Engineer: The target is a MoaD/ThiS family protein from Ignisphaera aggregans, and the binder is a nanobody.
Target sequence: MNCIAKIKFLGRFKADVGFSSIDISIQGRTPIKSLLKELRQSYKTLSEVIDEDGTPRYDIMILINGVDINVVENLDELYIEDSDEILLVPITHGGSI
Starting nanobody: EVKLVESGGGLVQPGGSLRLSCAASGSIVSFLDMGWYRQTPGKQRDLVADILDDGDAYYGDSVKGRFTISRDNTKNTVYLQMNSLKPEDTAVYYCYGGDYGFEEYWGQGTQVTVSS
Every structure and every verdict on binding discussed here is calculated by computer; none is a laboratory measurement.
Counting residues straight along each chain rather than by an antibody scheme, the first step makes two mutations in CDR3: Tyr100 to Arg and Phe102 to Leu. What happens?

Analyst: The pair is predicted to impair binding, so the starting design stays the best design so far. In it, the binder's Phe102 packs against the target's Lys6, Ile7, Lys8, Glu85 and Ile86, while Tyr100 makes only light contact with Met61, Leu63, Gly66 and Leu87. The variant's placement is too uncertain to read new contacts. Arginine's charge probably sits poorly beside those mostly nonpolar target residues, but the two mutations can't be judged separately.

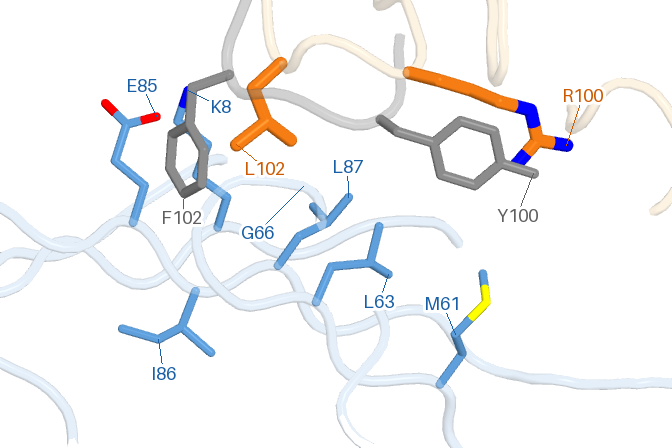
Close-up of Tyr100 to Arg and Phe102 to Leu, with the old side chains in gray, the new ones in orange, and target residues including Lys8, Leu63, Ile86 and Leu87 in blue. Dashes in these pictures mark polar contacts in a single prediction; the discussion ignores those that don't recur across predictions.

Engineer: Next come Asp56 to Tyr and Tyr58 to His in CDR2, with Tyr100 to Phe in CDR3.

Analyst: This triple mutant is a poorer predicted binder, and nothing is carried forward. Before the change, Asp56 packs on the target's Thr92, Tyr58 covers Gly11, Arg12 and Ala15, and Tyr100 lightly touches its nonpolar neighbors. No reliable replacement contacts can be named. One plausible factor is that histidine, smaller than tyrosine, covers less of the target at position 58.

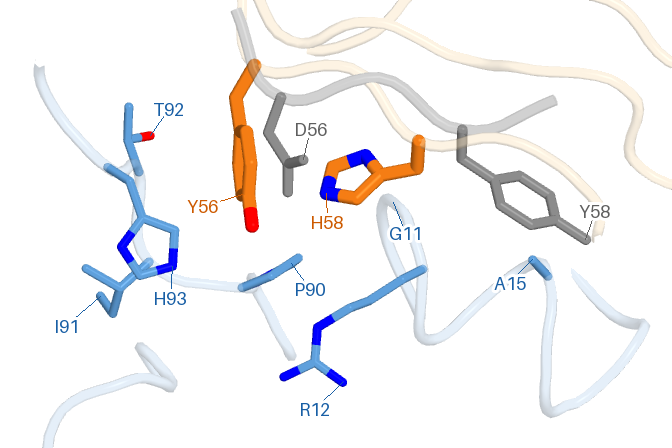
Close-up of Tyr58 to His and Asp56 to Tyr, with target residues including Gly11, Arg12, Ala15 and Thr92.

Engineer: The third step combines Leu32 to Phe in CDR1, Tyr58 to Arg in CDR2 and Phe102 to Tyr in CDR3.

Analyst: Again the prediction is impaired binding, and the starting design remains the best design so far. Leu32 had packed on the target's Leu10 and Val89, with Tyr58 and Phe102 in the contacts already described. The new arrangement isn't modelled dependably. Arg58 would bring positive charge toward the target's Arg12, which may repel it, though the other two mutations could share the blame.

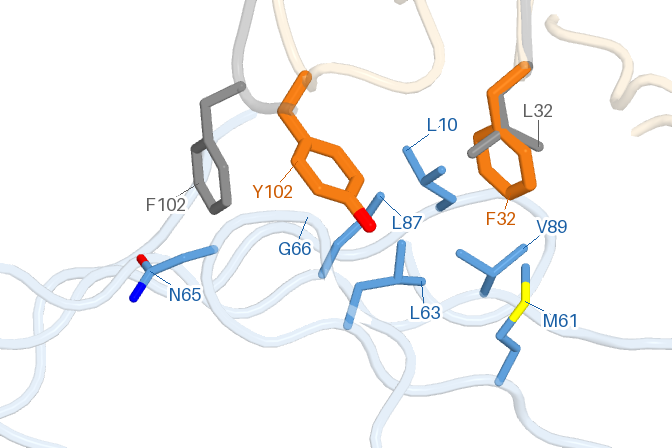
Close-up of Phe102 to Tyr and Leu32 to Phe, the variant laid onto the earlier design's pose, with target residues including Leu10, Leu63, Leu87 and Val89.

Engineer: What about Asp54 to Phe in CDR2 together with Gly101 to Leu in CDR3?

Analyst: That is a poorer predicted binder too, so both are dropped. Asp54 hydrogen-bonds to the target's Thr92, and Gly101 sits lightly against Lys8 and Leu87. Where the new side chains settle is unclear. Phenylalanine's side chain cannot form a conventional hydrogen bond like aspartate's, a likely cost, but the contribution of Leu101 is unknown.

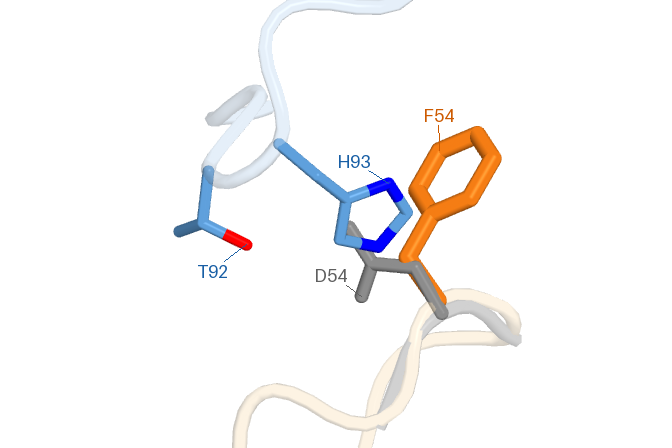
Close-up of Asp54 to Phe, the variant laid onto the earlier design's pose, with the target's Thr92 and His93.

Engineer: Now Asp56 to Glu in CDR2, plus Tyr96 to Asn and Gly98 to Leu in CDR3.

Analyst: This combination is predicted to improve binding, and all three mutations are kept in a new best design so far. Glu56 has no steady contact with the target, where Asp56 had packed on Thr92. Tyr96 had hydrogen-bonded to Lys14; Asn96 only grazes it. Leu98, however, packs on the target's Leu10, where Gly98 had no steady contact.

The binder also shifts. Its Tyr37 now packs on Ser20, Gln44 on Phe19, and Leu47 pairs backbone to backbone with Gly18. In exchange, Asp50 loses its hydrogen bond to the backbone of Gly11, Leu52 leaves Pro90, and Phe102 leaves Lys6. The nonpolar match between Leu98 and Leu10 probably helps, but the gain belongs to the set.

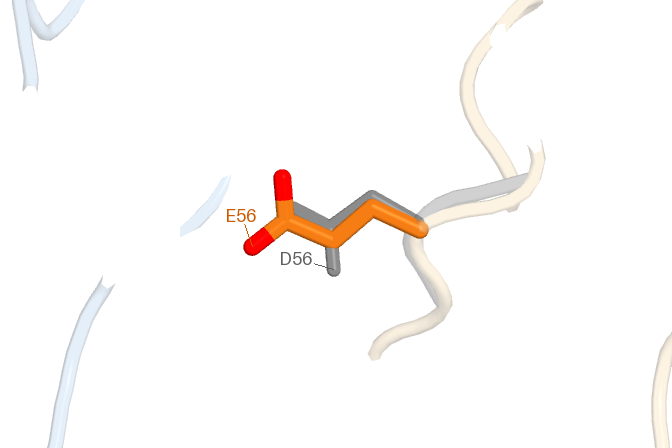
Close-up of Asp56 to Glu, with the old binder laid onto the new pose and no target residue close enough to be drawn.

Engineer: From that design, the sixth step tries Leu32 to Ile in CDR1, with Asp50 to Ser and Tyr58 to Ala in CDR2.

Analyst: Binding is predicted to be impaired severely, so the design from step five stands. There, Leu32 packs on the target's Leu10, Asp50 forms a salt bridge with Lys14, and Tyr58 still covers Gly11, Arg12 and Ala15. The variant gives no trustworthy view of what replaces them. Alanine is far smaller than tyrosine, so lost coverage at position 58 is a reasonable suspect, not a proven one.

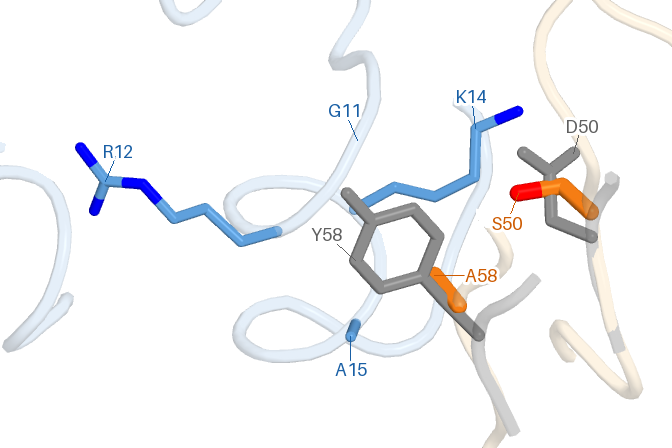
Close-up of Tyr58 to Ala and Asp50 to Ser, with the target's Gly11, Arg12, Lys14 and Ala15.

Engineer: And Leu32 to Asp with Asp33 to Lys in CDR1, plus Tyr58 to His in CDR2?

Analyst: Much the poorer predicted binder; all three are rejected. Asp33 matters here because it packs on the target's Leu10 and forms a salt bridge with Lys14. Leu32 also packs on Leu10, and Tyr58 keeps its usual patch. The new contacts are not resolved. Lys33 would set positive charge against positive Lys14, so repulsion may contribute to the large loss.

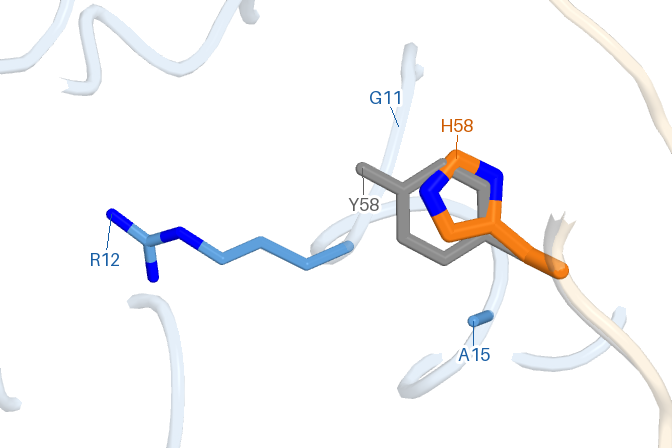
Close-up of Tyr58 to His, the variant laid onto the earlier design's pose, with the target's Gly11, Arg12 and Ala15.

Engineer: Step eight pairs Asp33 to Tyr in CDR1 with Tyr58 to Phe in CDR2.

Analyst: Here, too, the model predicts a large drop in binding, and the best design so far is unchanged. The old Asp33 has its salt bridge to the target's Lys14, and Tyr58 its packing on Gly11, Arg12 and Ala15. The replacements cannot be placed with confidence. Tyrosine lacks aspartate's negative charge for Lys14, which may explain part of the drop; the share due to Phe58 is open.

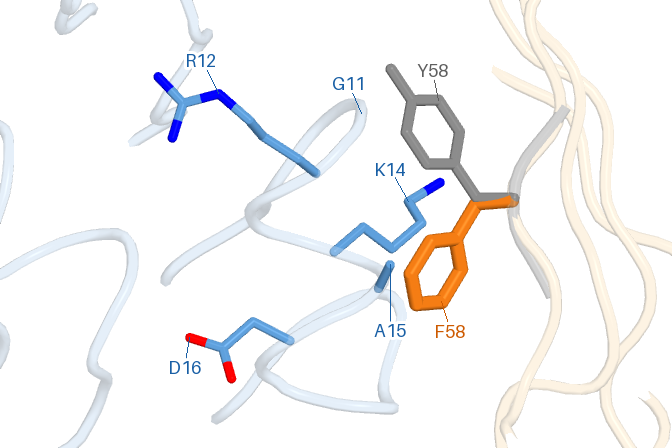
Close-up of Tyr58 to Phe, the variant laid onto the earlier design's pose, with target residues including Gly11, Arg12, Lys14 and Ala15.

Engineer: Tyr58 to Phe returns, this time with Asn96 to Tyr in CDR3.

Analyst: The result is a poorer predicted binder, and neither mutation is kept. This time the contacts are readable: Phe58 packs on the same Gly11, Arg12 and Ala15 as Tyr58 did. Tyr96 packs on the target's Ser20, where Asn96 had only brushed Lys14. Meanwhile the binder's Glu104 loses its hydrogen bond to Ser20. That lost polar contact may outweigh the new packing, though the pair leaves the cause unsettled.

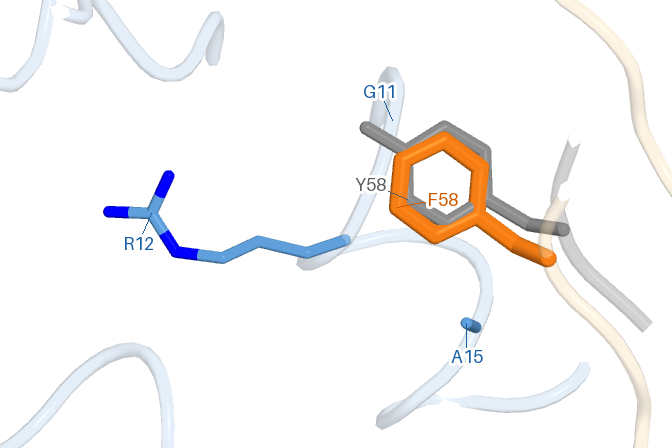
Close-up of Tyr58 to Phe, with the target's Gly11, Arg12 and Ala15.

Engineer: Next are two tryptophans: Asp33 to Trp in CDR1 and Glu104 to Trp in CDR3.

Analyst: Binding is predicted to be far weaker, so neither goes forward. Asp33 holds Lys14 through a salt bridge, and Glu104 hydrogen-bonds to Ser20, both on the target. The variant's own contacts are indistinct. Swapping two acids for large, uncharged side chains probably removes favorable polar interactions, but which swap hurts more can't be told.

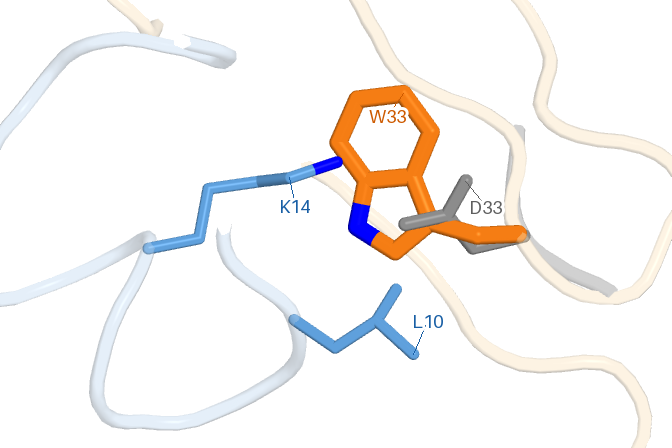
Close-up of Asp33 to Trp, the variant laid onto the earlier design's pose, with the target's Leu10 and Lys14.

Engineer: Then Tyr58 to Phe in CDR2 with Glu104 to Leu in CDR3.

Analyst: A much poorer predicted binder again, leaving the step-five design in place. Tyr58 had its packing on the target's Gly11, Arg12 and Ala15, and Glu104 its hydrogen bond to Ser20. No dependable new contacts emerge. Leucine's nonpolar side chain cannot replace glutamate's hydrogen bond, a probable part of the loss alongside whatever Phe58 does.

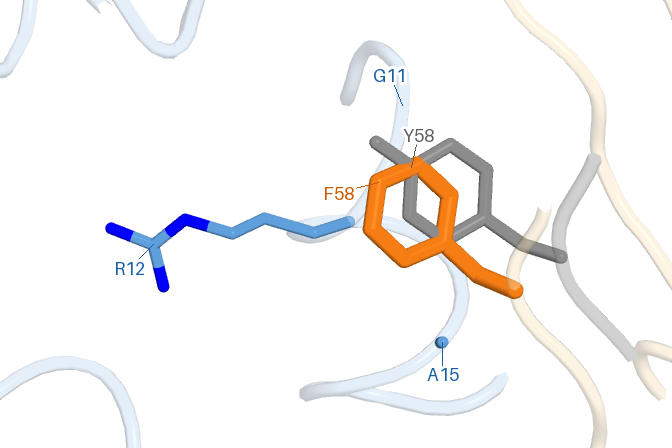
Close-up of Tyr58 to Phe, with the target's Gly11, Arg12 and Ala15.

Engineer: What if Asp50 becomes Ser in CDR2 and Glu104 becomes Asn in CDR3?

Analyst: The pair is predicted to impair binding strongly, and it is discarded. Asp50 had packed on the target's Lys14 and formed a salt bridge with it; Glu104 had bonded to Ser20. The variant's interface is too uncertain to describe. Asparagine stays polar but gives up glutamate's negative charge, which may matter near this lysine-bearing surface. The separate effect of Ser50 is unknown.

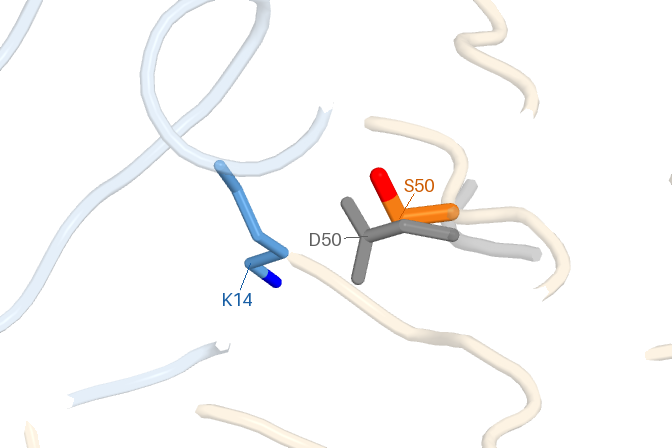
Close-up of Asp50 to Ser, with the target's Lys14.

Engineer: Step thirteen is Asp33 to Thr in CDR1 with Glu104 to Asp in CDR3.

Analyst: This one is a better predicted binder, and both mutations enter the best design so far. Thr33 touches the target's Leu10 and Lys14 only lightly, giving up the salt bridge Asp33 had made. Leu32 also loses its packing on Leu10. Asp104, though, forms a salt bridge with Lys8 in place of Glu104's hydrogen bond to Ser20. That new charge pairing may compensate for the losses, but the two mutations were not separated.

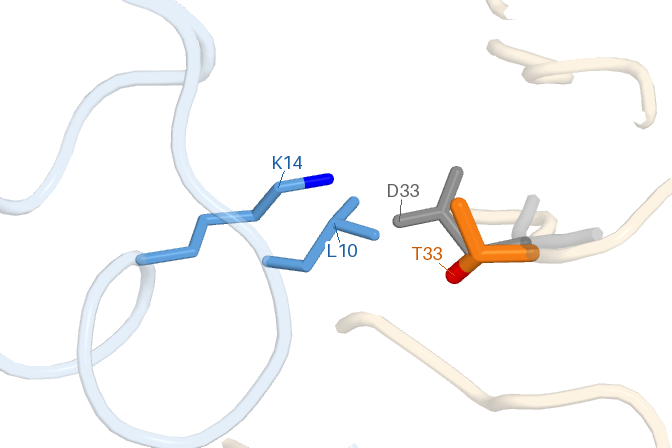
Close-up of Asp33 to Thr, with the target's Leu10 and Lys14.

Engineer: Now Thr33 goes back to Asp in CDR1, while Asp50 becomes Ser in CDR2.

Analyst: Predicted binding improves once more, so both changes are carried forward. Asp33 regains its packing on the target's Leu10 and its salt bridge with Lys14. Ser50 merely skims Lys14, where Asp50 had packed and formed a salt bridge. An acid at position 33 therefore seems able to serve Lys14 without one at 50, though the improvement belongs to the pair.

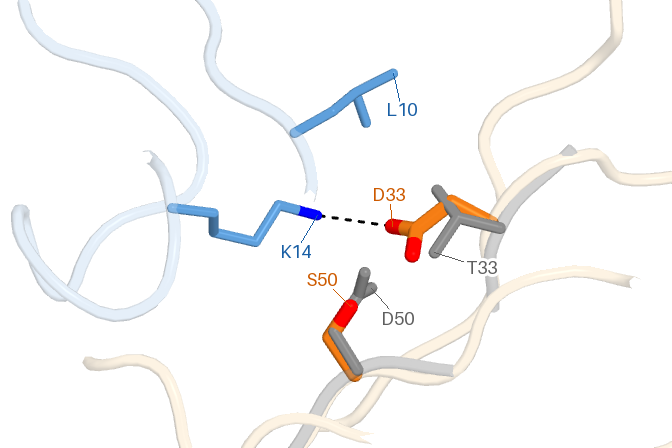
Close-up of Thr33 to Asp and Asp50 to Ser, with the target's Leu10 and Lys14.

Engineer: From there, Leu32 to Ile in CDR1 and Asp54 to Leu in CDR2.

Analyst: Predicted binding is essentially unchanged, and the step-fourteen design is retained. Leu32 now packs on the target's Ile97, whereas Ile32 only lightly meets Leu10. Asp54 hydrogen-bonds to Ser96; Leu54 trades that for a faint touch on Ile97. Elsewhere, the binder's Trp106 gains packing on Ser20, which may offset the losses.

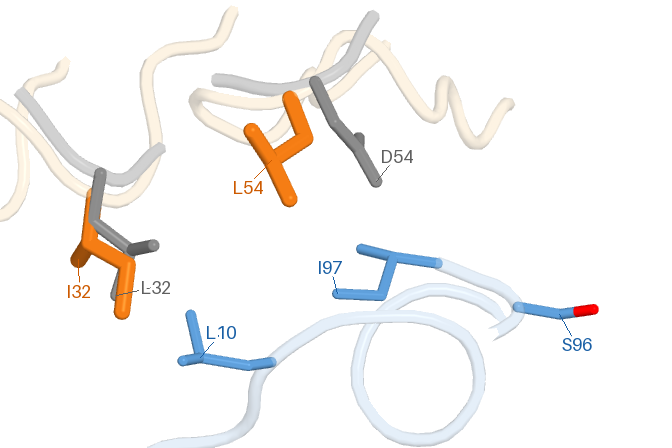
Close-up of Leu32 to Ile and Asp54 to Leu, with the target's Leu10, Ser96 and Ile97.

Engineer: Next, Ser50 to Trp in CDR2 and Phe102 to Leu in CDR3.

Analyst: That makes a much poorer predicted binder, and both are set aside. Ser50 had only a slight contact with the target's Lys14. Phe102 does more: it packs on Leu63 and Leu87, and its backbone hydrogen-bonds to Lys8. The replacement contacts remain unclear. Leucine lacks phenylalanine's broad aromatic ring, so poorer packing is a fair guess, with bulky Trp50 an equally open suspect.

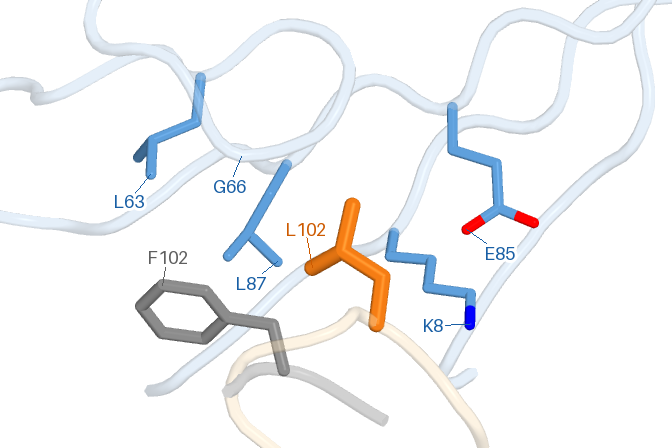
Close-up of Phe102 to Leu, with target residues including Lys8, Leu63 and Leu87.

Engineer: And Tyr58 to Leu in CDR2 with Phe102 to Tyr in CDR3?

Analyst: A large loss of binding is predicted, so the best design so far holds. Leu58 still packs on the target's Gly11 but no longer on Arg12 or Ala15. Tyr102 keeps the packing on Leu63 and Leu87, yet the backbone hydrogen bond to Lys8 disappears. Leucine's smaller side chain probably covers less at position 58; how much each mutation costs is not isolated.

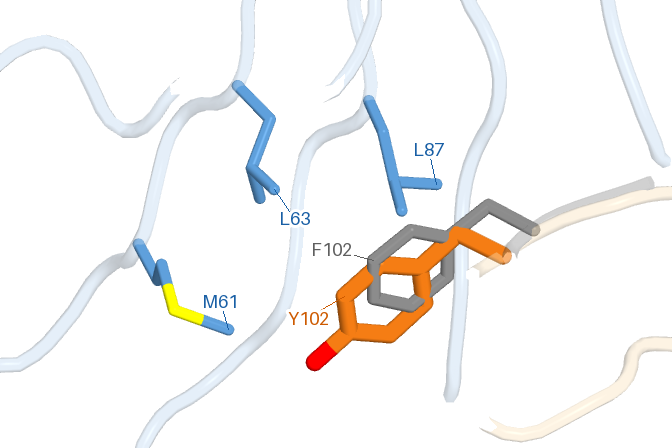
Close-up of Phe102 to Tyr, with the target's Met61, Leu63 and Leu87.

Engineer: Step eighteen makes Asp33 to Asn in CDR1 and Leu52 to Pro in CDR2.

Analyst: Binding is predicted to be much impaired, and neither mutation is adopted. Asp33 had its salt bridge with the target's Lys14 and its packing on Leu10, while Leu52 packed on Ile97. What the new residues touch is uncertain. Asparagine is close to aspartate in size but uncharged, so it cannot keep the salt bridge; Pro52 may add its own cost.

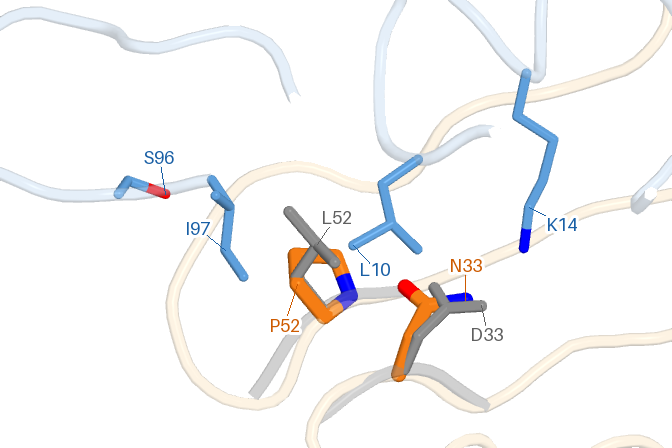
Close-up of Asp33 to Asn and Leu52 to Pro, the variant laid onto the earlier design's pose, with the target's Leu10, Lys14, Ser96 and Ile97.

Engineer: Which design comes out best overall?

Analyst: The one from step fourteen. It differs from the start by Asp50 to Ser, Asp56 to Glu, Tyr96 to Asn, Gly98 to Leu and Glu104 to Asp. It is a far better predicted binder than the starting design, although its modelled interface is only moderately certain.
Final nanobody: EVKLVESGGGLVQPGGSLRLSCAASGSIVSFLDMGWYRQTPGKQRDLVASILDDGEAYYGDSVKGRFTISRDNTKNTVYLQMNSLKPEDTAVYYCNGLDYGFEDYWGQGTQVTVSS

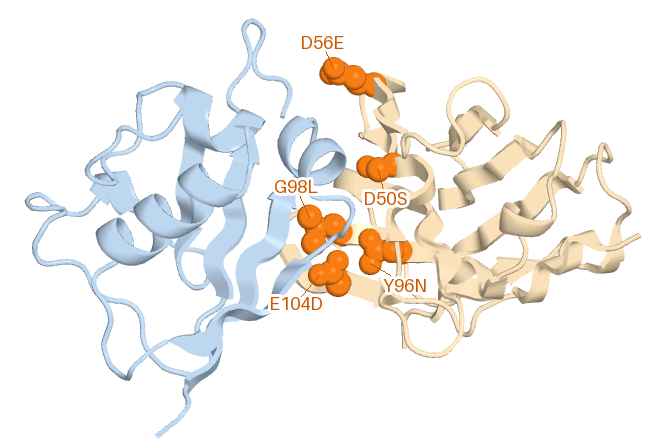
The whole final complex, with the target in pale blue, the binder in pale orange, and the side chains that differ from the start as orange spheres.

Engineer: So what does this target want from a binder?

Analyst: The predictions favor acids facing its lysines. Asp33 serves Lys14, and Tyr, Lys, Trp and Asn there all came in losing sets; Thr appeared in a winning pair, so the acid is favored rather than essential. Asp104 serves Lys8, while uncharged replacements for the earlier Glu104 all came in losing sets. Position 50 can apparently do without its acid when Asp33 is present, though Ser50 also appeared in losing combinations.

They also favor aromatic side chains in two places: Tyr58 across Gly11, Arg12 and Ala15, and Phe102 against Leu63 and Leu87. Every set that altered either was predicted to be worse, even when some packing survived. Nonpolar residues suit Leu10 and Ile97, supplied by Leu98, Leu32 and Leu52. Asp54 bonds to Ser96, but its value is uncertain, since changing it alongside Leu32 made little difference.

What the predictions advise against is positive charge near Arg12 or Lys14, and shrinking the side chain at position 58. Because the mutations came in groups, these remain leanings, not settled rules for single positions.